# A minibinder against a galactitol-specific enzyme IIB

The target is the galactitol-specific phosphotransferase enzyme IIB component from Anaerostipes.

Target sequence: MNRLINAMVACGSGIATSTVAAGNIQEIFDELGVRVQLTKCSISDIPANSDGMDIIFVTNNYRGEVPCPIINVTSFITGIKKDKTIEKIKETILDILKN

Starting binder: SNERARLAAIYKKRFFSLIKEFVEVSDDDAKAERAEDKIGGVLNLMESVMSDKQMTRALREGKALAAKGLKEHAARKAASGLHN

Modelled complex:
């Protein structure tokens, strides 16, 4: 699979949560052998920047509409139920690549 | 400011409380999902009033609390269970 996935990691106004989440997400893409361009943004940047993203990862309960899958990755921050989040991310990436 | 510091303390206490809730309901997918949603909300509030240093410390403490809670939960499942 050669397609580059454009992904956003969106958190609050700081960088602490996005740094933790981005590391975990990159590891998943590496494991799958899927190329990714990860962009770290604030949650307020999602409306302006979601066009052109294949997938969005958030560490909160974002309520706005986006034109792509959006996955809550708070489990990477807490360490609780990480396996379930990893499984969902892998499934979603593979689905994106089928199209 | 005093207001920002007061809110930071309140939101941090709620964050820890929600982590404990999440651990307790982690075996029920629907309840766990709702608990995680609440945690996401409080993380947003914390980031609005905390410095990056305060936030990093709070996340470290929260992760340690979650790890301790999950270890205790697993121990109860494997044996008669125990608490502090």
């Amino acid at each position: 699979m050669n397609r580059l996935i454009n992904a956003m990691v969106a958190c609050g106004s700081g960088i602490a949560t996005s740094t933790v989440a981005a590391g975990n997400i990159q590891e998943i893409f590496d494991e799958l052998g899927v190329r990714v361009q990860l962009t770290k943004c604030s949650i307020s940047d999602i409306p302006a920047n979601s066009d052109g993203m294949d997938i969005i990862f958030v560490t909160n309960n974002y309520r706005g509409e986006v034109p792509c899958p959006i996955i809550n990755v708070t489990s990477f921050i807490t360490g609780i139920k990480k396996d379930k989040t990893i499984e969902k991310i892998k499934e979603t990436i593979l689905d994106i690549l089928k199209n | 400011s005093n207001e920002r510091a007061r809110l930071a303390a309140i939101y941090k206490k709620r964050f820890f409380s929600l982590i404990k809730e999440f651990v307790e309901v982690s075996d029920d997918d629907a309840k766990a999902e709702r608990a995680e949603d609440k945690i996401g909300g409080v993380l947003n509030l914390m980031e609005s009033v905390m410095s990056d240093k305060q936030m990093t410390r709070a996340l470290r403490e929260g992760k340690a609390l979650a790890a301790k809670g999950l270890k205790e939960h697993a121990a109860r499942k494997a044996a008669s269970g125990l608490h502090n």

Every structure here, and every gain, loss or lack of effect, is estimated by computation rather than measured.

## Helix 2 and the adjoining helix 3

The first step puts tyrosine in place of Asn44, on the binder's helix 2, and is predicted to boost binding. The asparagine only grazes the target's Gly12, Ile43 and Asn60, whereas the tyrosine lies against Gly12 and Ile43. Its broad ring probably covers surface that the short amide cannot. This design becomes the parent, the best so far, on which further changes are made.

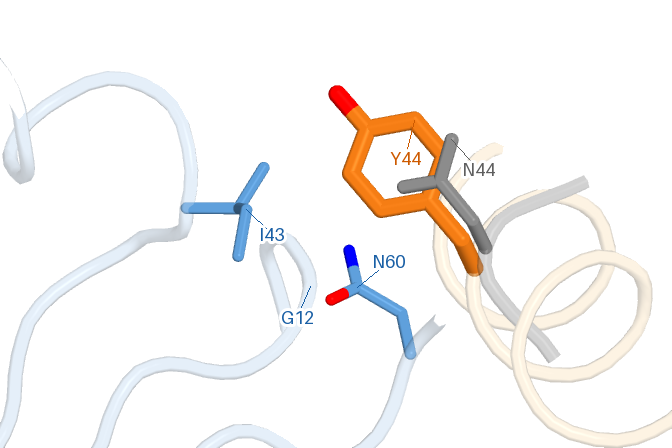
Tyrosine (orange) in place of binder Asn44 (gray), with the target's Gly12, Ile43 and Asn60 in blue. Only one of the repeated predictions is pictured each time, with dashes for its possible hydrogen bonds; the text goes by what most predictions agree on, which may be fewer bonds.

Glutamine in place of Ile39 on helix 2, together with leucine in place of Asp52 on helix 3, is predicted to diminish binding sharply. Ile39 packs against the target's Thr74 and Thr78, but glutamine merely brushes Thr78. Leucine touches target Ile15 yet cannot make the aspartate's hydrogen bond to its backbone, and binder Glu36 loses its packing against Thr74. Either change could be responsible, and neither is kept.

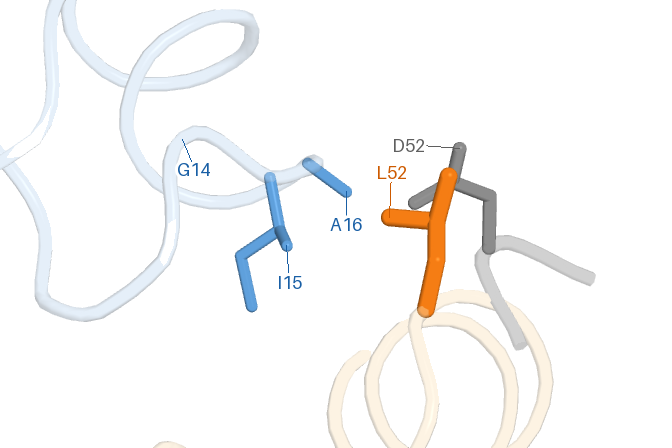
Leucine in place of Asp52, near target Gly14, Ile15 and Ala16.

With arginine in place of Glu36 on helix 2, the prediction is a boost in binding, and the change is kept. Both residues rest against target Thr74. Arginine gives up a hydrogen bond to the backbone of target Ser75 but extends to Asn72 on a target strand, so its longer reach seems to be worth the trade.

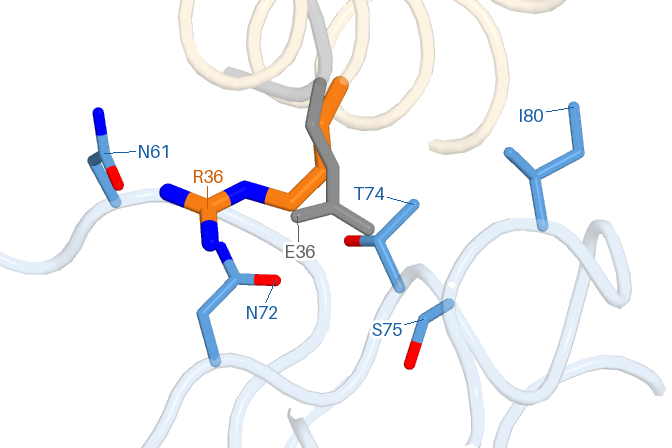
Arginine in place of Glu36, with target Asn72, Thr74 and Ser75.

One helical turn earlier, glutamate in place of Ala32 is predicted to diminish binding and is dropped. An acid beside target Lys81 might be expected to form a salt bridge, but this one simply leans on the lysine as alanine does. Binder Phe22 meanwhile loses its contact with Lys81, which may reflect crowding.

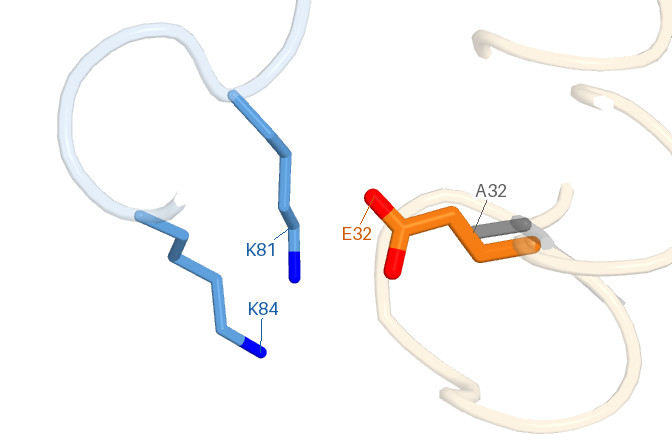
Glutamate in place of Ala32, beside target Lys81 and Lys84.

On helix 3, phenylalanine in place of Met55 and tryptophan in place of Thr56 are together predicted to diminish binding greatly. In the parent, Met55 sits against target Ala16 and Thr56 skims it. The variant cannot be placed reliably on the target and is discarded. The rings may be too bulky, but there are no contacts to show which is at fault.

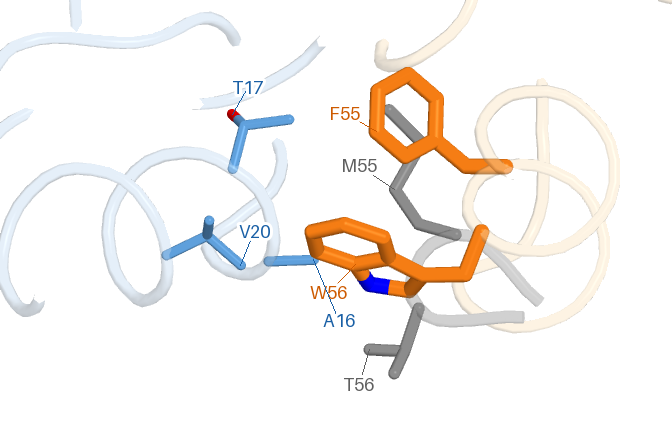
Phenylalanine and tryptophan in place of Met55 and Thr56, with target Ala16, Thr17 and Val20.

## Around the target's Ile80 and Lys81

Valine in place of Ser26, in the loop after binder helix 1, is predicted to boost binding and joins the parent. The hydrogen bond to target Lys81 comes from this residue's backbone, so it survives the swap. Valine adds packing against the same lysine, plausibly because its methyl groups suit the hydrocarbon stretch of that long side chain.

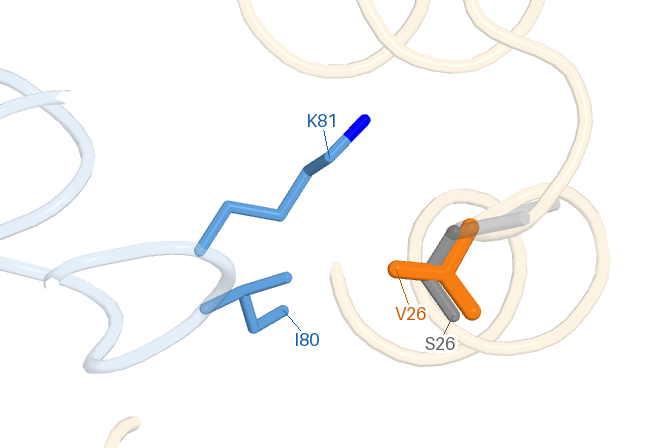
Valine in place of Ser26, next to target Ile80 and Lys81.

The next step pairs glutamate in place of Phe22 on helix 1 with alanine in place of Gly41 on helix 2, for a predicted boost in binding. Both are carried forward. Glutamate retains the ring's contact with target Ile80 but not with Lys81, and alanine, like glycine, hardly reaches target Asn60. These contacts do not explain the gain. Alanine may steady the helix, or the acid may suit the lysine-rich surroundings, but neither can be credited alone.

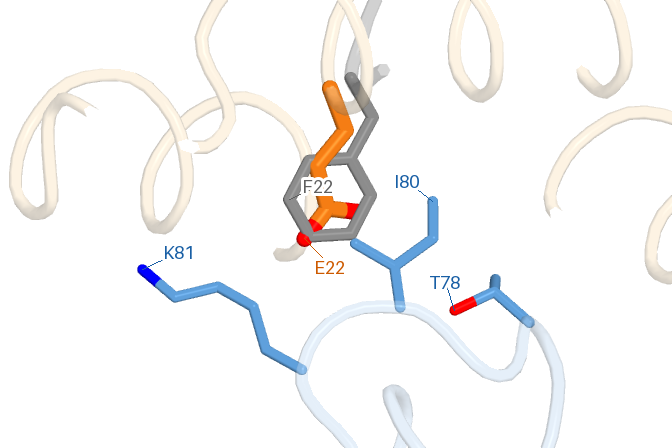
Glutamate in place of Phe22, with target Thr78, Ile80 and Lys81.

## The target's Gly12 loop and the threonine surface

Asparagine in place of Glu47, late in helix 2, is predicted to diminish binding, so glutamate stays. Glu47 packs against the target's Gly12 and Gly14, hydrogen-bonds to the backbones of Gly12 and Thr17 and to the Thr17 side chain, and bonds through its own backbone to Ser13. Asparagine only rests on Ser13. Binder Asp52 also loses its bond to target Ile15, although the backbone of binder Gly40 gains one to target Asn60. A loop leading into a helix often presents backbone NH groups, which probably favor a carboxylate over a neutral amide.

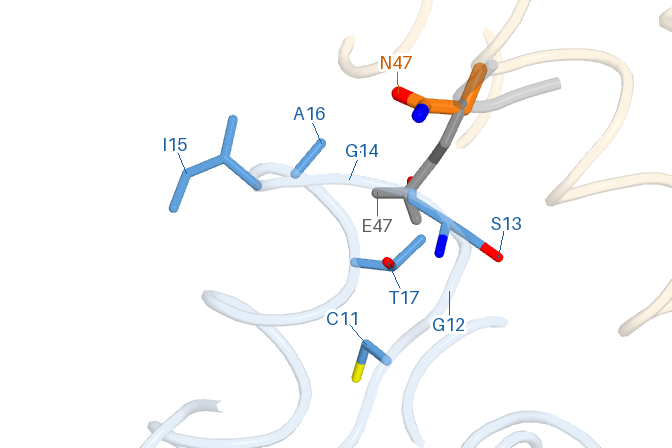
Asparagine in place of Glu47, with target residues Cys11 through Thr17.

Binding is also predicted to diminish with methionine in place of loop residue Val26 plus glutamine in place of Ile39, and the parent stands. Methionine keeps the backbone bond to target Lys81 without valine's packing, while glutamine makes only glancing contact with target Thr74 and Thr78. Binder Phe15 and Ile19 now meet Thr78, but binder Asp29 loses its salt bridge to target Lys84. Both designs containing Gln39 fare worse, suggesting a preference for a hydrophobic residue there, though neither isolates it.

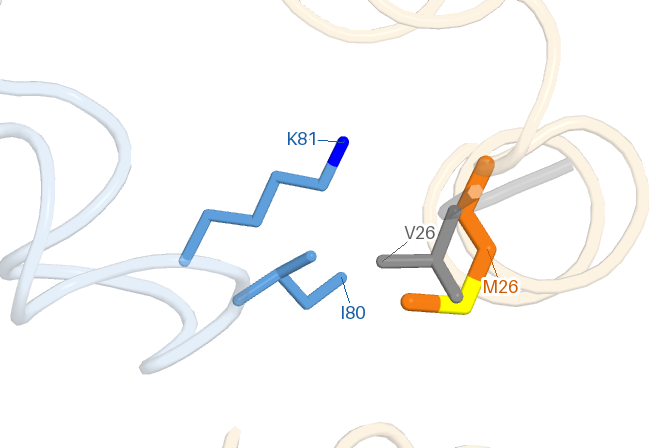
Methionine in place of Val26, beside target Ile80 and Lys81.

In the middle of helix 2, leucine in place of Gly40 is predicted to diminish binding severely and is rejected. Leucine presses against the target's Thr59, Asn60 and Thr74, which glycine scarcely touches, and binder Ile19 picks up target Thr78 and Ile80. However, the binder's Ile39 comes off Thr74, its Tyr44 leaves Gly12, and its Asp52 loses the bond to Ile15. The added bulk probably acts as a wedge, making local contacts while displacing others.

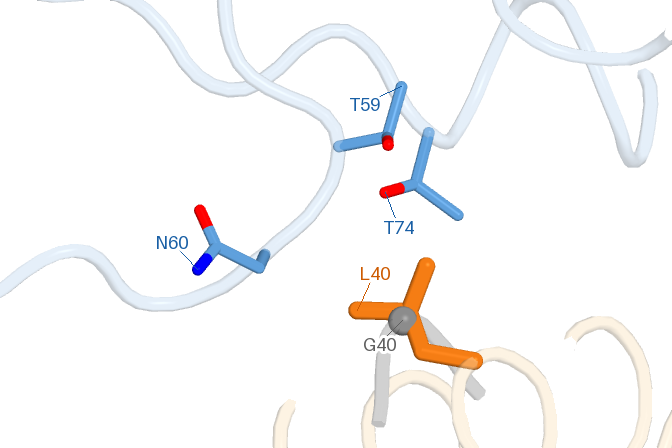
Leucine in place of Gly40, facing target Thr59, Asn60 and Thr74.

## Along the target from Asn72 to Ile80

Serine in place of Ala66 on helix 3 leaves predicted binding about the same and is not adopted. It keeps alanine's contact with target Ile80 and adds a hydrogen bond to the backbone of target Thr78. Elsewhere, binder Asp37 loses its bond to target Asn61. That loss, or the cost of stripping water from a hydroxyl, may cancel the benefit.

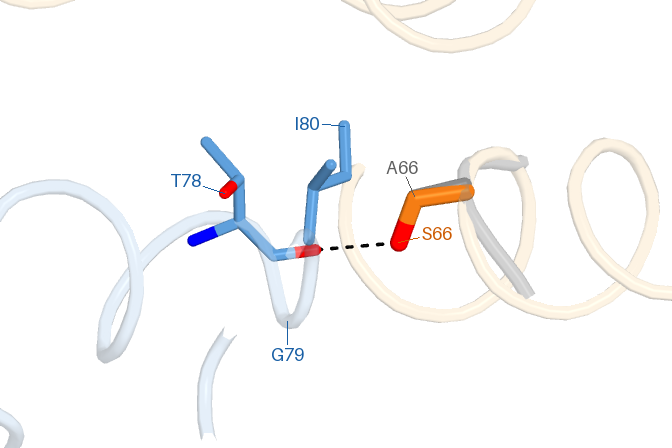
Serine in place of Ala66, with target Thr78, Gly79 and Ile80.

Back on helix 2, methionine in place of Arg36 is predicted to diminish binding, so arginine remains. Methionine still meets target Thr74 but misses Asn72, and binder Glu47 loses its bond to the backbone of target Thr17. Of glutamate, methionine and arginine, only arginine reaches Asn72, which supports the idea that length matters, although its positive charge could also contribute.

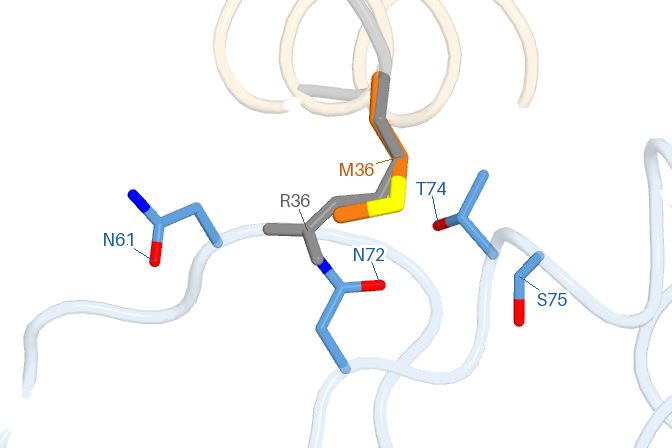
Methionine in place of Arg36, near target Asn61, Asn72, Thr74 and Ser75.

Threonine in place of the binder's Leu43, also on helix 2, has essentially no predicted effect on binding, and the parent is retained. Leucine packs against target Ile77, whereas the shorter threonine only brushes Ile77 and Thr59. Binder Leu59 loses Ile77 too. The contacts do not explain why this thinner packing is tolerated.

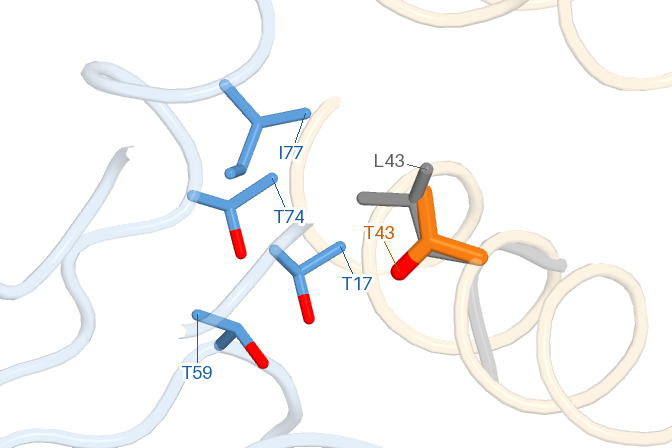
Threonine in place of Leu43, among target Thr17, Thr59, Thr74 and Ile77.

Leucine in place of Ala66 is predicted to diminish binding drastically and is set aside. Alanine fits against target Ile80, but with leucine there is no trustworthy model of the complex. Since alanine and serine perform alike, the likely limit is size: helix 3 may pass too close to the target here to admit a large side chain.

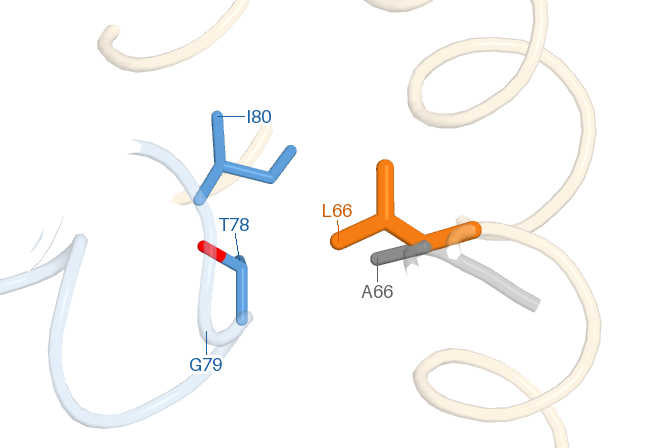
Leucine in place of Ala66, beside target Thr78, Gly79 and Ile80.

## The target loops at Gly12 and Ile80

With aspartate in place of Glu47, predicted binding holds about level, and the parent keeps glutamate. The shorter acid lacks the bonds to target Thr17, but it still lies against Gly12 and hydrogen-bonds to the backbones of Ser13 and Gly14. Asparagine is nearly the same size and fares worse, so this target loop appears to care more about the carboxylate than about the length of its arm.

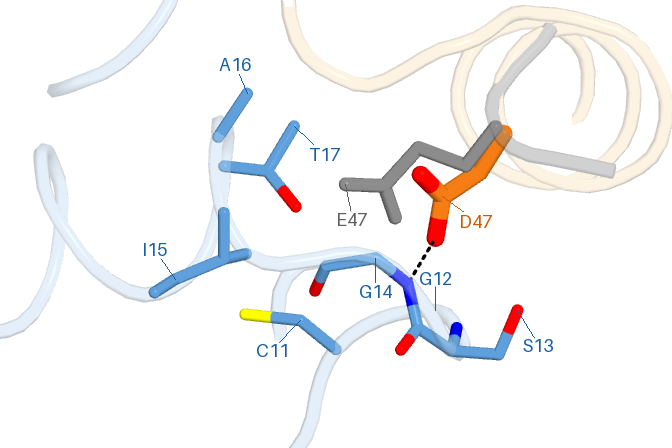
Aspartate in place of Glu47, with target residues Cys11 through Thr17.

Methionine in place of Glu22 on helix 1 is predicted to be roughly neutral for binding and is not taken up. Both side chains rest against target Ile80. A negative charge therefore seems unnecessary here, which weakens the electrostatic explanation for the earlier gain with Glu22 and Ala41.

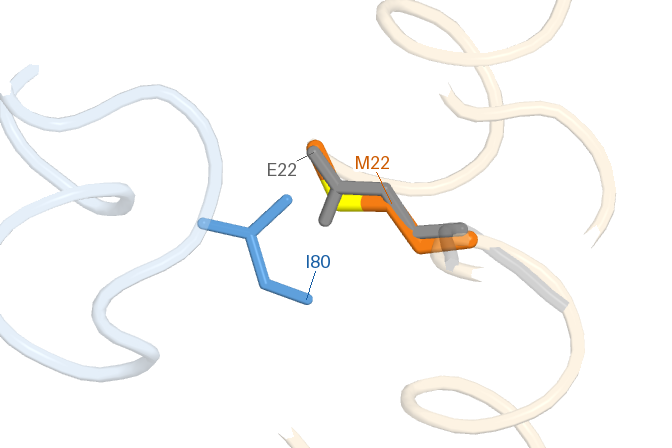
Methionine in place of Glu22, next to target Ile80.

## The interface as a whole

The best design carries Glu22, Val26, Arg36, Ala41 and Tyr44. Together these changes are predicted to boost binding greatly over the start, and the interface is modelled with confidence.

Final binder: SNERARLAAIYKKRFFSLIKEEVEVVDDDAKAERARDKIGAVLYLMESVMSDKQMTRALREGKALAAKGLKEHAARKAASGLHN

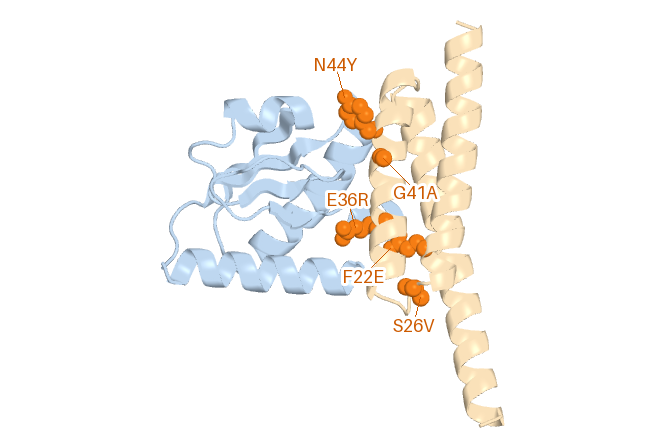
The final complex, with the target pale blue, the binder pale orange and side chains that differ from the start as orange spheres.

At the target's Gly12 to Thr17 segment, the predictions favor an acid at binder position 47, either glutamate or aspartate, with tyrosine nearby at 44. They favor arginine at 36, spanning target Asn72 and Thr74, and compact, nonpolar valine at 26 against target Lys81. Less certainly, since the evidence comes from paired changes, they support hydrophobic Ile39 against target Thr74 and Thr78, and Asp52 bonded to the backbone of target Ile15. Binder position 22 accepts glutamate or methionine, and 43 accepts leucine or threonine.

The predictions argue most strongly against bulk where the proteins approach closely. They favor glycine over leucine at binder position 40, alanine or serine at 66, and Met55 and Thr56 over a pair of large aromatics. They also disfavor glutamate at 32 and a neutral amide at 47. A new contact seems worthwhile on this target only if it outweighs what it displaces.